The nanobody in this study covers a largely acidic patch on an archaeal 8-oxo-dGTP diphosphatase. The patch is built from beta strands and adjoining loops, where glutamates lie among valines, phenylalanines and an arginine.

Target sequence: MNFGSFIKSYPEKYLGKLFSKIFWPPPTVAVLAHGENDDVLALELDGSYRLPGGFMDEDEDLKEAARREVKEETGFEVEITQLLDVEQNGSGGPEIFFEAEVVRGDKDGSWEGKPEFIDKEEIKEKVWELKHSHIHEYLFPDD

Starting nanobody: QVQLQESGGGLVQPGGSLRLSCAASGTIDSGARMGWYRQAPGKERELVASIINENYIKYAESVEGRFTISRDNVKNTLYLQMNSLKPEDTAMYYCRDFYSGSWGQGTQVTVSS

Folding the sequences together gives this model.
């Protein structure tokens, strides 16, 4: 069983506590958040883009971690709409990808970059950080 | 829970204007994202415009330059000013509060020659 299959078989509110006690380093989350039908909320730094995300804290579940990371890095609040994928990152831990929609907040800068909404037509034209260079597969699954 | 009610729809000739209003039954969070959607017969509901504040206003490409979204936090009211209306703007228009998840009942806009 790979990490993706294992994680999908458990209720999300329990996965964070379980994995924070079993897997080291903790799981990471990444969030594909939309402000409009076809855009993506991303962080820009020095011409490169990434999805909001980061490590899960010890006493939160995966959706809580996703919402917290988006708010901390972008100033926007989101509602998680679905689980997109779970992959094993280069360090051997799981990375959980969520889809979400923006529901509140202002546009603020963060220590990791300036938040931007990238239109669907422009997503392939941006330079993405290596860990998120595959973002197109979620948005254009038939390409 | 916030209840939303649209008004201001109606029948108008091409090139005309309408102003839609969305009144809330209670206080809308001043940081809440608010938006207007529309749904034409046989089509999926689509986002027309959304607003958080003066620094976050977005429009669908099909209406940019013709429609203006605004909000009055004192009156707890969201507006959509629609100018240069076209037959393809004919639809049921819905107000949404993204933060509470509430939808309005809709107001019909019909643009007919």
């Amino acid at each position: 069983m790979n990490f993706g299959s294992f994680i999908k078989s458990y209720p999300e509110k329990y996965l964070g506590k379980l994995f924070s006690k079993i897997f080291w380093p903790p799981p990471t989350v990444a969030v594909l958040a939309h402000g409009e039908n076809d855009d993506v909320l991303a962080l820009e730094l020095d011409g490169s883009y990434r999805l909001p995300g980061g490590f899960m804290d010890e006493d939160e579940d995966l959706k809580e971690a996703a919402r917290r990371e988006v708010k901390e890095e972008t100033g926007f609040e989101v509602e998680i709409t679905q689980l997109l994928d779970v992959e094993q990152n280069g360090s051997g831990g799981p990375e959980i990808f969520f889809e979400a929609e923006v529901v509140r907040g202002d546009k603020d800068g963060s220590w990791e970059g300036k938040p931007e909404f990238i239109d669907k037509e422009e997503i392939k034209e941006k330079v993405w950080e290596l860990k998120h260079s595959h973002i197109h597969e979620y948005l254009f699954p038939d390409d | 829970q916030v209840q939303l009610q649209e008004s201001g729809g109606g029948l108008v000739q091409p090139g005309g204007s309408l102003r839609l209003s969305c009144a809330a039954s209670g206080t809308i969070d001043s940081g809440a994202r608010m938006g207007w959607y529309r749904q034409a017969p046989g089509k999926e509901r689509e986002l027309v415009a959304s607003i958080i504040n003066e620094n976050y206003i977005k429009y669908a490409e099909s209406v940019e330059g013709r429609f203006t979204i605004s909000r009055d936090n004192v009156k707890n009211t969201l507006y959509l000013q629609m100018n240069s209306l076209k037959p393809e703007d004919t639809a049921m228009y819905y107000c949404r509060d993204f933060y509470s998840g509430s939808w309005g009942q809709g107001t019909q806009v019909t643009v007919s020659s």

All structures and effects on binding come from in silico modelling of the interface, and none is measured. Numbering runs sequentially along each chain, without an antibody scheme. Each step alters the working design, the best one so far.

## Step 1: Arg33 to Thr

Changing Arg33 to Thr in CDR1 sharply decreases predicted affinity. The arginine hydrogen-bonds to the backbone of target Gly35 and Val102, while its main chain pairs with target Val103. The variant cannot be placed reliably, perhaps because threonine is too short to bridge these strands. Arg33 stays.

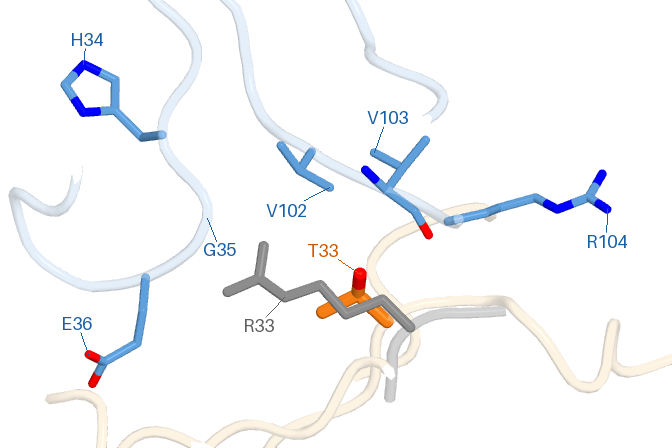
Binder Arg33 (gray) to Thr (orange), with target residues in blue, including Gly35, Val102 and Val103. The close-ups each come from a single predicted structure, whose polar contacts are dashed; some don't hold up in repeat predictions, and the text doesn't count them.

## Step 2: Tyr56 to Leu

The CDR2 substitution Tyr56 to Leu is strongly disfavored by the calculation. Tyrosine rests against target Phe76 and Phe117, whereas leucine yields no dependable binding mode. A branched aliphatic group seems a poor replacement for a flat ring here, and Tyr56 is kept.

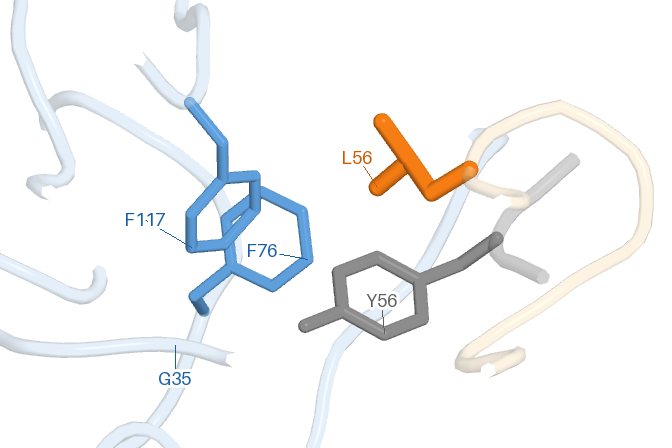
Binder Tyr56 to Leu, beside target Phe76 and Phe117.

## Step 3: Tyr56 to Ser and Lys58 to Val

With Tyr56 to Ser and Lys58 to Val together, the modelled interface deteriorates greatly. Both original CDR2 residues touch target Phe117, and the lysine also meets target Glu36. The variant's placement is uncertain, and it is set aside. Loss of the ring would fit step 2, but the two effects cannot be separated.

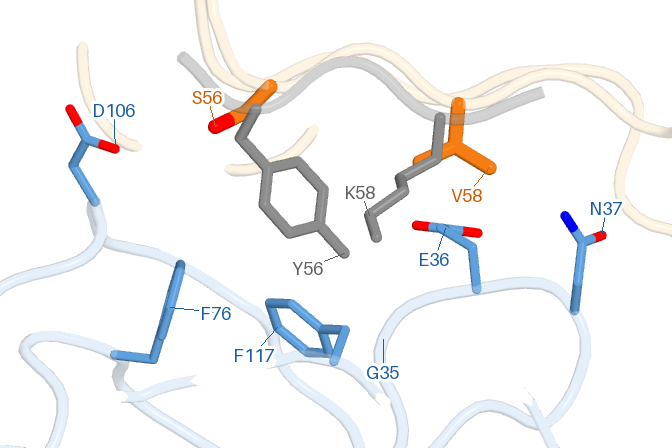
Binder Tyr56 to Ser and Lys58 to Val, with target Glu36, Phe76 and Phe117.

## Step 4: Tyr99 to Thr

In CDR3, Tyr99 to Thr underperforms in silico by a wide margin. The tyrosine lies against target Arg104, and no convincing complex emerges without it. Threonine probably lacks the reach and broad face that suit a ring to arginine, so Tyr99 remains.

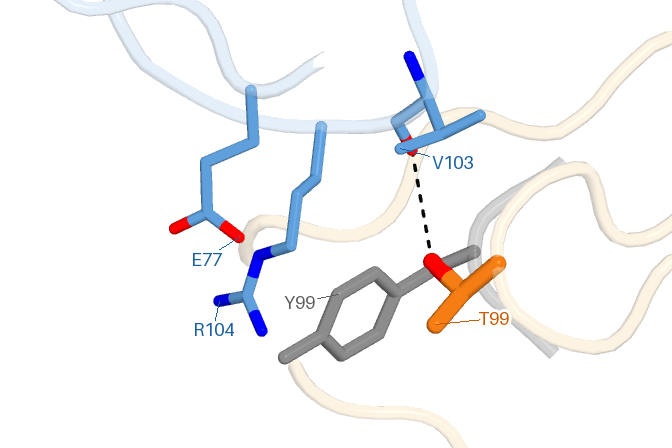
Binder Tyr99 to Thr, near target Glu77, Val103 and Arg104.

## Step 5: Asp29 to Ala

Asp29 to Ala, in CDR1, is predicted to diminish binding severely. Aspartate contacts target Arg104 and forms a salt bridge with it. Alanine offers neither charge nor a side-chain hydrogen bond, which may be why the variant has no well-defined placement. Asp29 is retained.

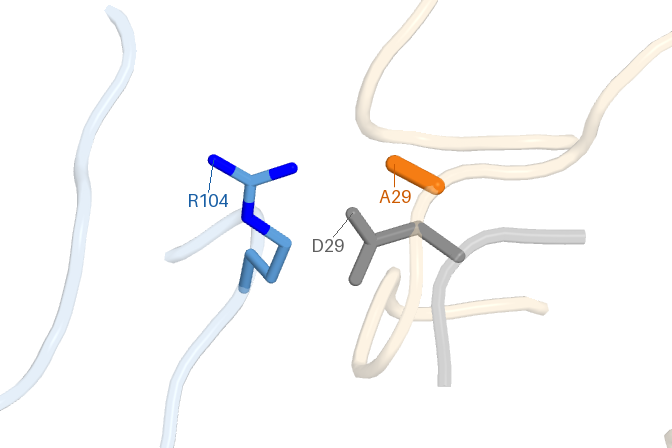
Binder Asp29 to Ala, with target Arg104.

## Step 6: Gly31 to Ser

Predicted affinity decreases steeply on changing Gly31 to Ser. This CDR1 glycine shares a main-chain hydrogen bond with target Gly105, while the serine variant gives no trustworthy arrangement. A side chain may crowd this close approach or alter the loop's shape. Glycine stays.

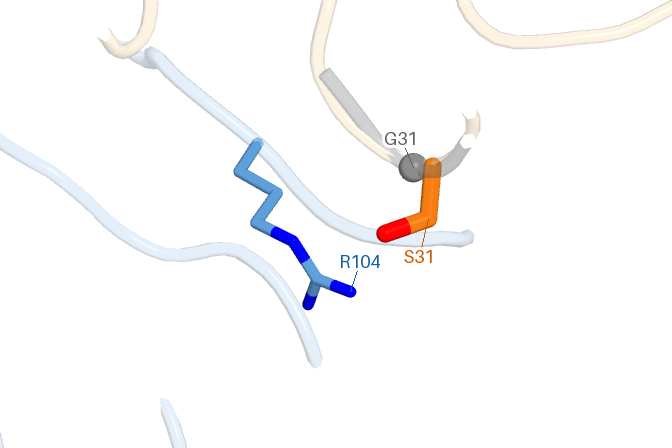
Binder Gly31 to Ser, overlaid on the earlier design's pose beside target Arg104.

## Step 7: Lys58 to Gly

The modelled interface improves with Lys58 to Gly in CDR2. Lysine leans on target Glu36 and Phe117, whereas glycine only grazes target Glu36 and Asn37. Reduced contact does not itself explain the gain, though removing the side chain may let the backbone settle closer. Gly58 enters the working design.

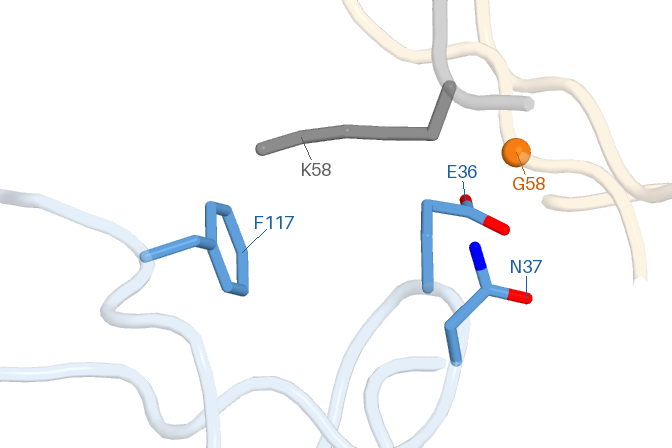
Binder Lys58 to Gly, with target Glu36, Asn37 and Phe117.

## Step 8: Ala32 to Glu

Ala32 to Glu in CDR1 leaves predicted affinity essentially unchanged. Alanine scarcely reaches target Val103 and Arg104, while glutamate forms a salt bridge with the latter. Binder Ile52 and Tyr99 gain contact with target Val102 and Val103, respectively, but binder Asp29 loses its packing against Arg104. These changes may cancel, and Ala32 is kept.

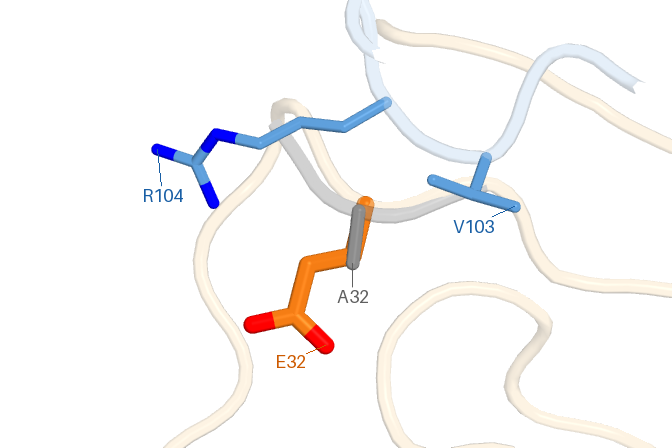
Binder Ala32 to Glu, beside target Val103 and Arg104.

## Step 9: Asp29 to Thr

The calculation disfavors Asp29 to Thr. Threonine still touches target Arg104, and binder Ser30 gains a backbone hydrogen bond to that residue, but the salt bridge disappears. Lost charge, an awkward branched shape or both could be responsible. Aspartate remains.

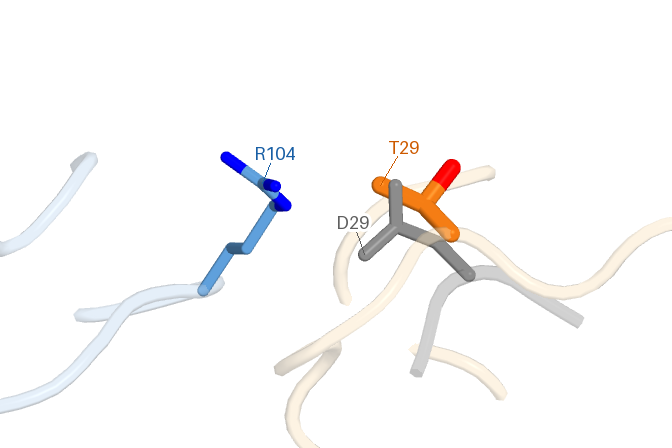
Binder Asp29 to Thr, next to target Arg104.

## Step 10: Phe98 to Tyr

Phe98 to Tyr in CDR3 performs about as well in silico as the working design. Either ring sits against target Glu101 and Val103, so the hydroxyl appears to add little. The substitution is not adopted.

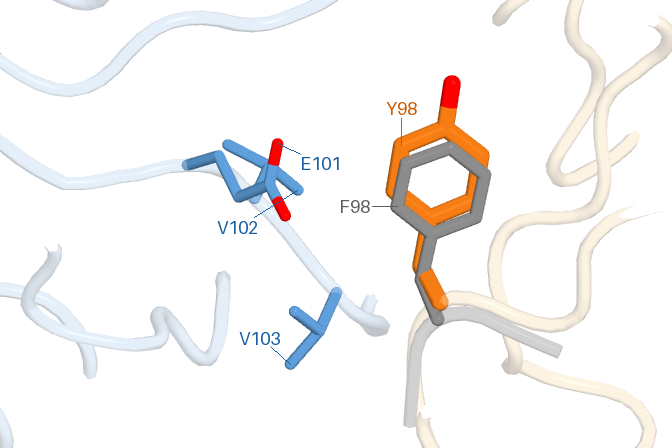
Binder Phe98 to Tyr, with target Glu101, Val102 and Val103.

## Step 11: Asn53 to Asp and Ile57 to Arg

Together, Asn53 to Asp and Ile57 to Arg in CDR2 are predicted to boost binding. Position 53 loses a faint contact with target Asp106. Arginine, like isoleucine, brushes target Glu36, and it also just reaches Asn37.

Nearby, binder Tyr56 leaves target Phe76 to lie against Glu36 and hydrogen-bond to its backbone, while in CDR3 Tyr99 gains contact with target Val103. This rearrangement or a positive charge near Glu36 may help, but neither substitution can be credited alone. Both are carried forward.

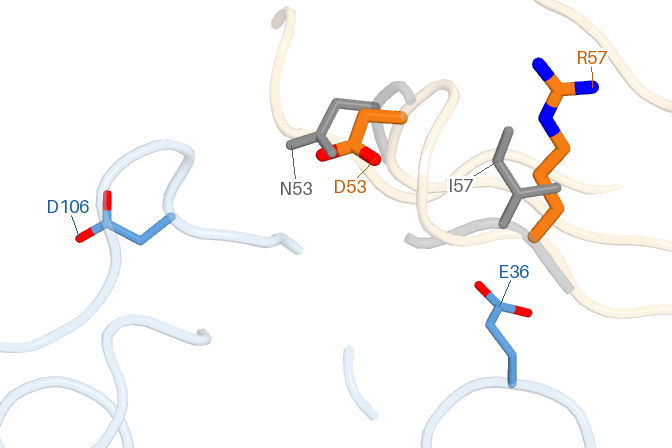
Binder Asn53 to Asp and Ile57 to Arg, with target Glu36 and Asp106.

## Step 12: Asp29 to Ser

With Asp29 to Ser, predicted affinity holds roughly steady. Serine stays against target Arg104 without the salt bridge, so the charge seems dispensable in this design. A small, polar side chain without threonine's branching may suffice, although alanine and threonine were tested in earlier backgrounds. The working design keeps Asp29.

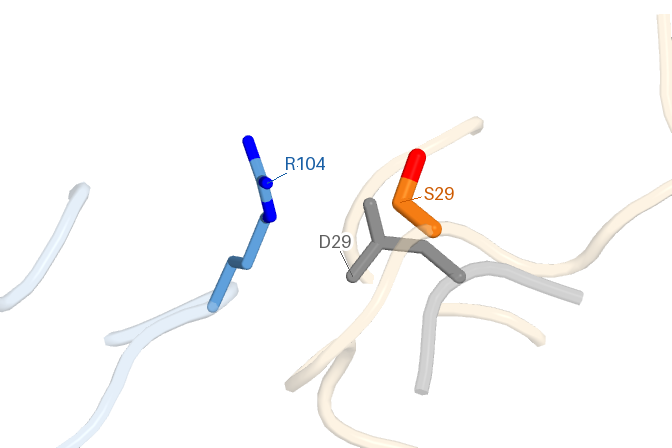
Binder Asp29 to Ser, beside target Arg104.

## Step 13: Asp29 to Ser and Gly58 to Arg

Combining Asp29 to Ser with Gly58 to Arg is heavily disfavored by the calculation. Asp29 pairs with target Arg104 and Gly58 skims target Glu36 and Asn37, but the variant cannot be positioned with confidence. Since serine alone is neutral, the evidence points to arginine, whose bulk may outweigh any attraction to this acidic stretch. Neither substitution is kept.

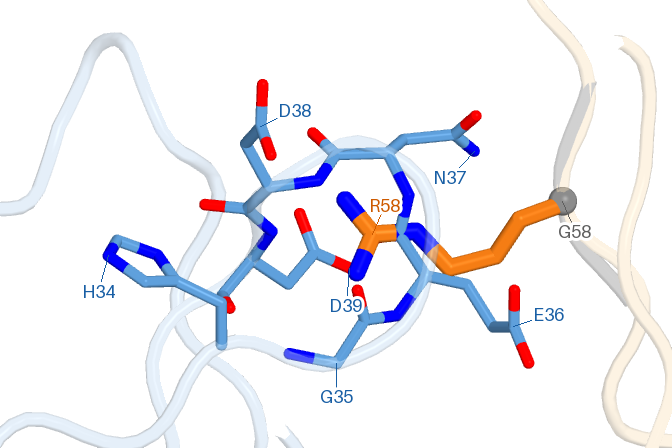
Binder Gly58 to Arg, overlaid on the earlier design's pose near target Glu36, Asn37 and Asp39.

## Step 14: Ile51 to Lys

Ile51 to Lys in CDR2 outperforms the working design in silico. Both residues make only glancing contact with target Glu36, so direct contacts do not explain the result. Longer-range attraction to the acidic surface is one possibility. Lys51 is carried forward.

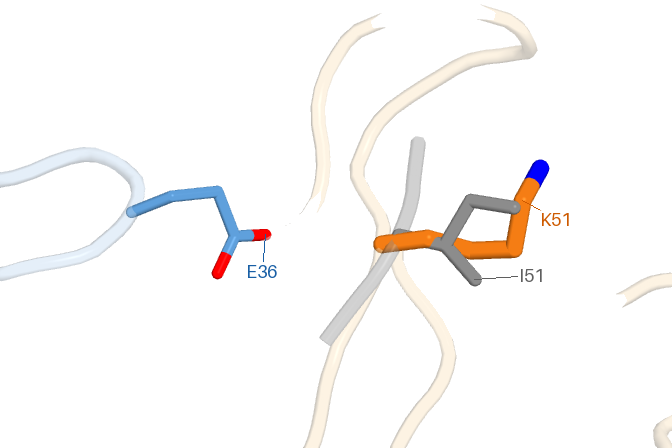
Binder Ile51 to Lys, with target Glu36.

## Step 15: Lys51 to Tyr and Arg96 to Tyr

Predicted affinity decreases when Lys51 to Tyr accompanies Arg96 to Tyr. Position 51 remains marginal to target Glu36, while position 96 in CDR3 gives up its salt bridge with target Glu101 and finds no lasting partner. Losing either positive charge could contribute, and both substitutions are dropped.

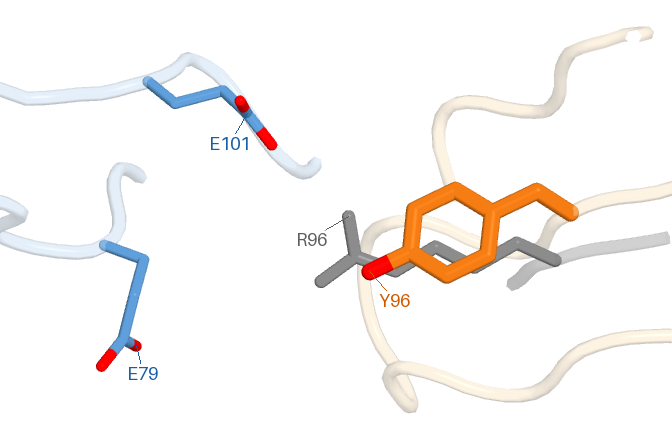
Binder Arg96 to Tyr, near target Glu79 and Glu101.

## Step 16: Arg33 to Tyr

Arg33 to Tyr makes the modelled interface deteriorate drastically. By now the arginine has a salt bridge with target Glu36 alongside its hydrogen bonds to Gly35, Val102 and Val103. Tyrosine, like threonine, produces no reliable complex, suggesting that size cannot replace the guanidinium group's charge and hydrogen-bond donors. Arg33 stays.

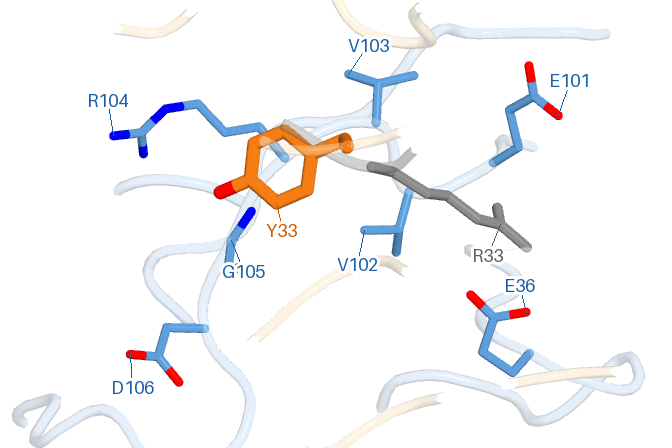
Binder Arg33 to Tyr, overlaid on the earlier design's pose with target Glu36, Val102 and Val103.

## The resulting design

The best design is that of step 14, carrying Ile51 to Lys, Asn53 to Asp, Ile57 to Arg and Lys58 to Gly, all in CDR2. It far outperforms the start in silico, and its interface is predicted with moderate confidence.

Final sequence: QVQLQESGGGLVQPGGSLRLSCAASGTIDSGARMGWYRQAPGKERELVASKIDENYRGYAESVEGRFTISRDNVKNTLYLQMNSLKPEDTAMYYCRDFYSGSWGQGTQVTVSS

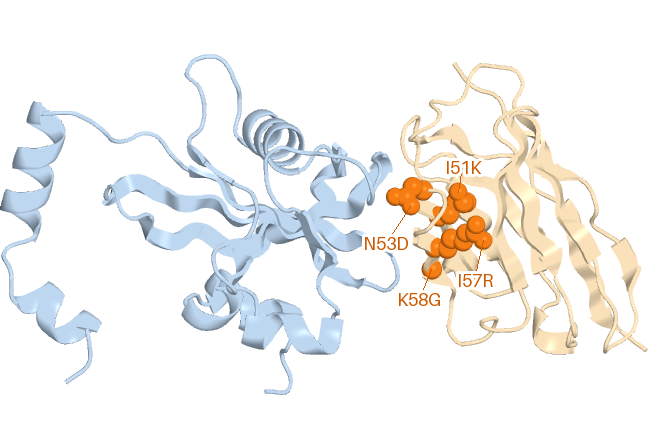
The final complex, with the target pale blue, the binder pale orange and side chains that differ from the start as orange spheres.

## What the target asks of a binder

In CDR1, the predictions favor Arg33 to bridge the target's strands, Gly31 for a close backbone approach, and aspartate or serine at position 29 beside target Arg104. In CDR3 they favor Tyr99 against target Glu77 and Arg104, phenylalanine or tyrosine at 98, and probably Arg96 opposite target Glu101.

The favored CDR2 gathers around target Glu36, which in the final model hydrogen-bonds with binder Ser50, Ile52, Tyr56 and Gly58, mostly through backbone atoms. Tyr56 also contacts target Phe117 and hydrogen-bonds to Asp39. Here the calculation prefers tyrosine at 56, glycine at 58, lysine at 51, and Asp53 with Arg57 as a pair.

The predictions argue against replacing Arg33, trading the rings at 56 and 99 for smaller groups, putting alanine or threonine at 29, or adding bulk at 31 or 58, even when its charge complements the target's.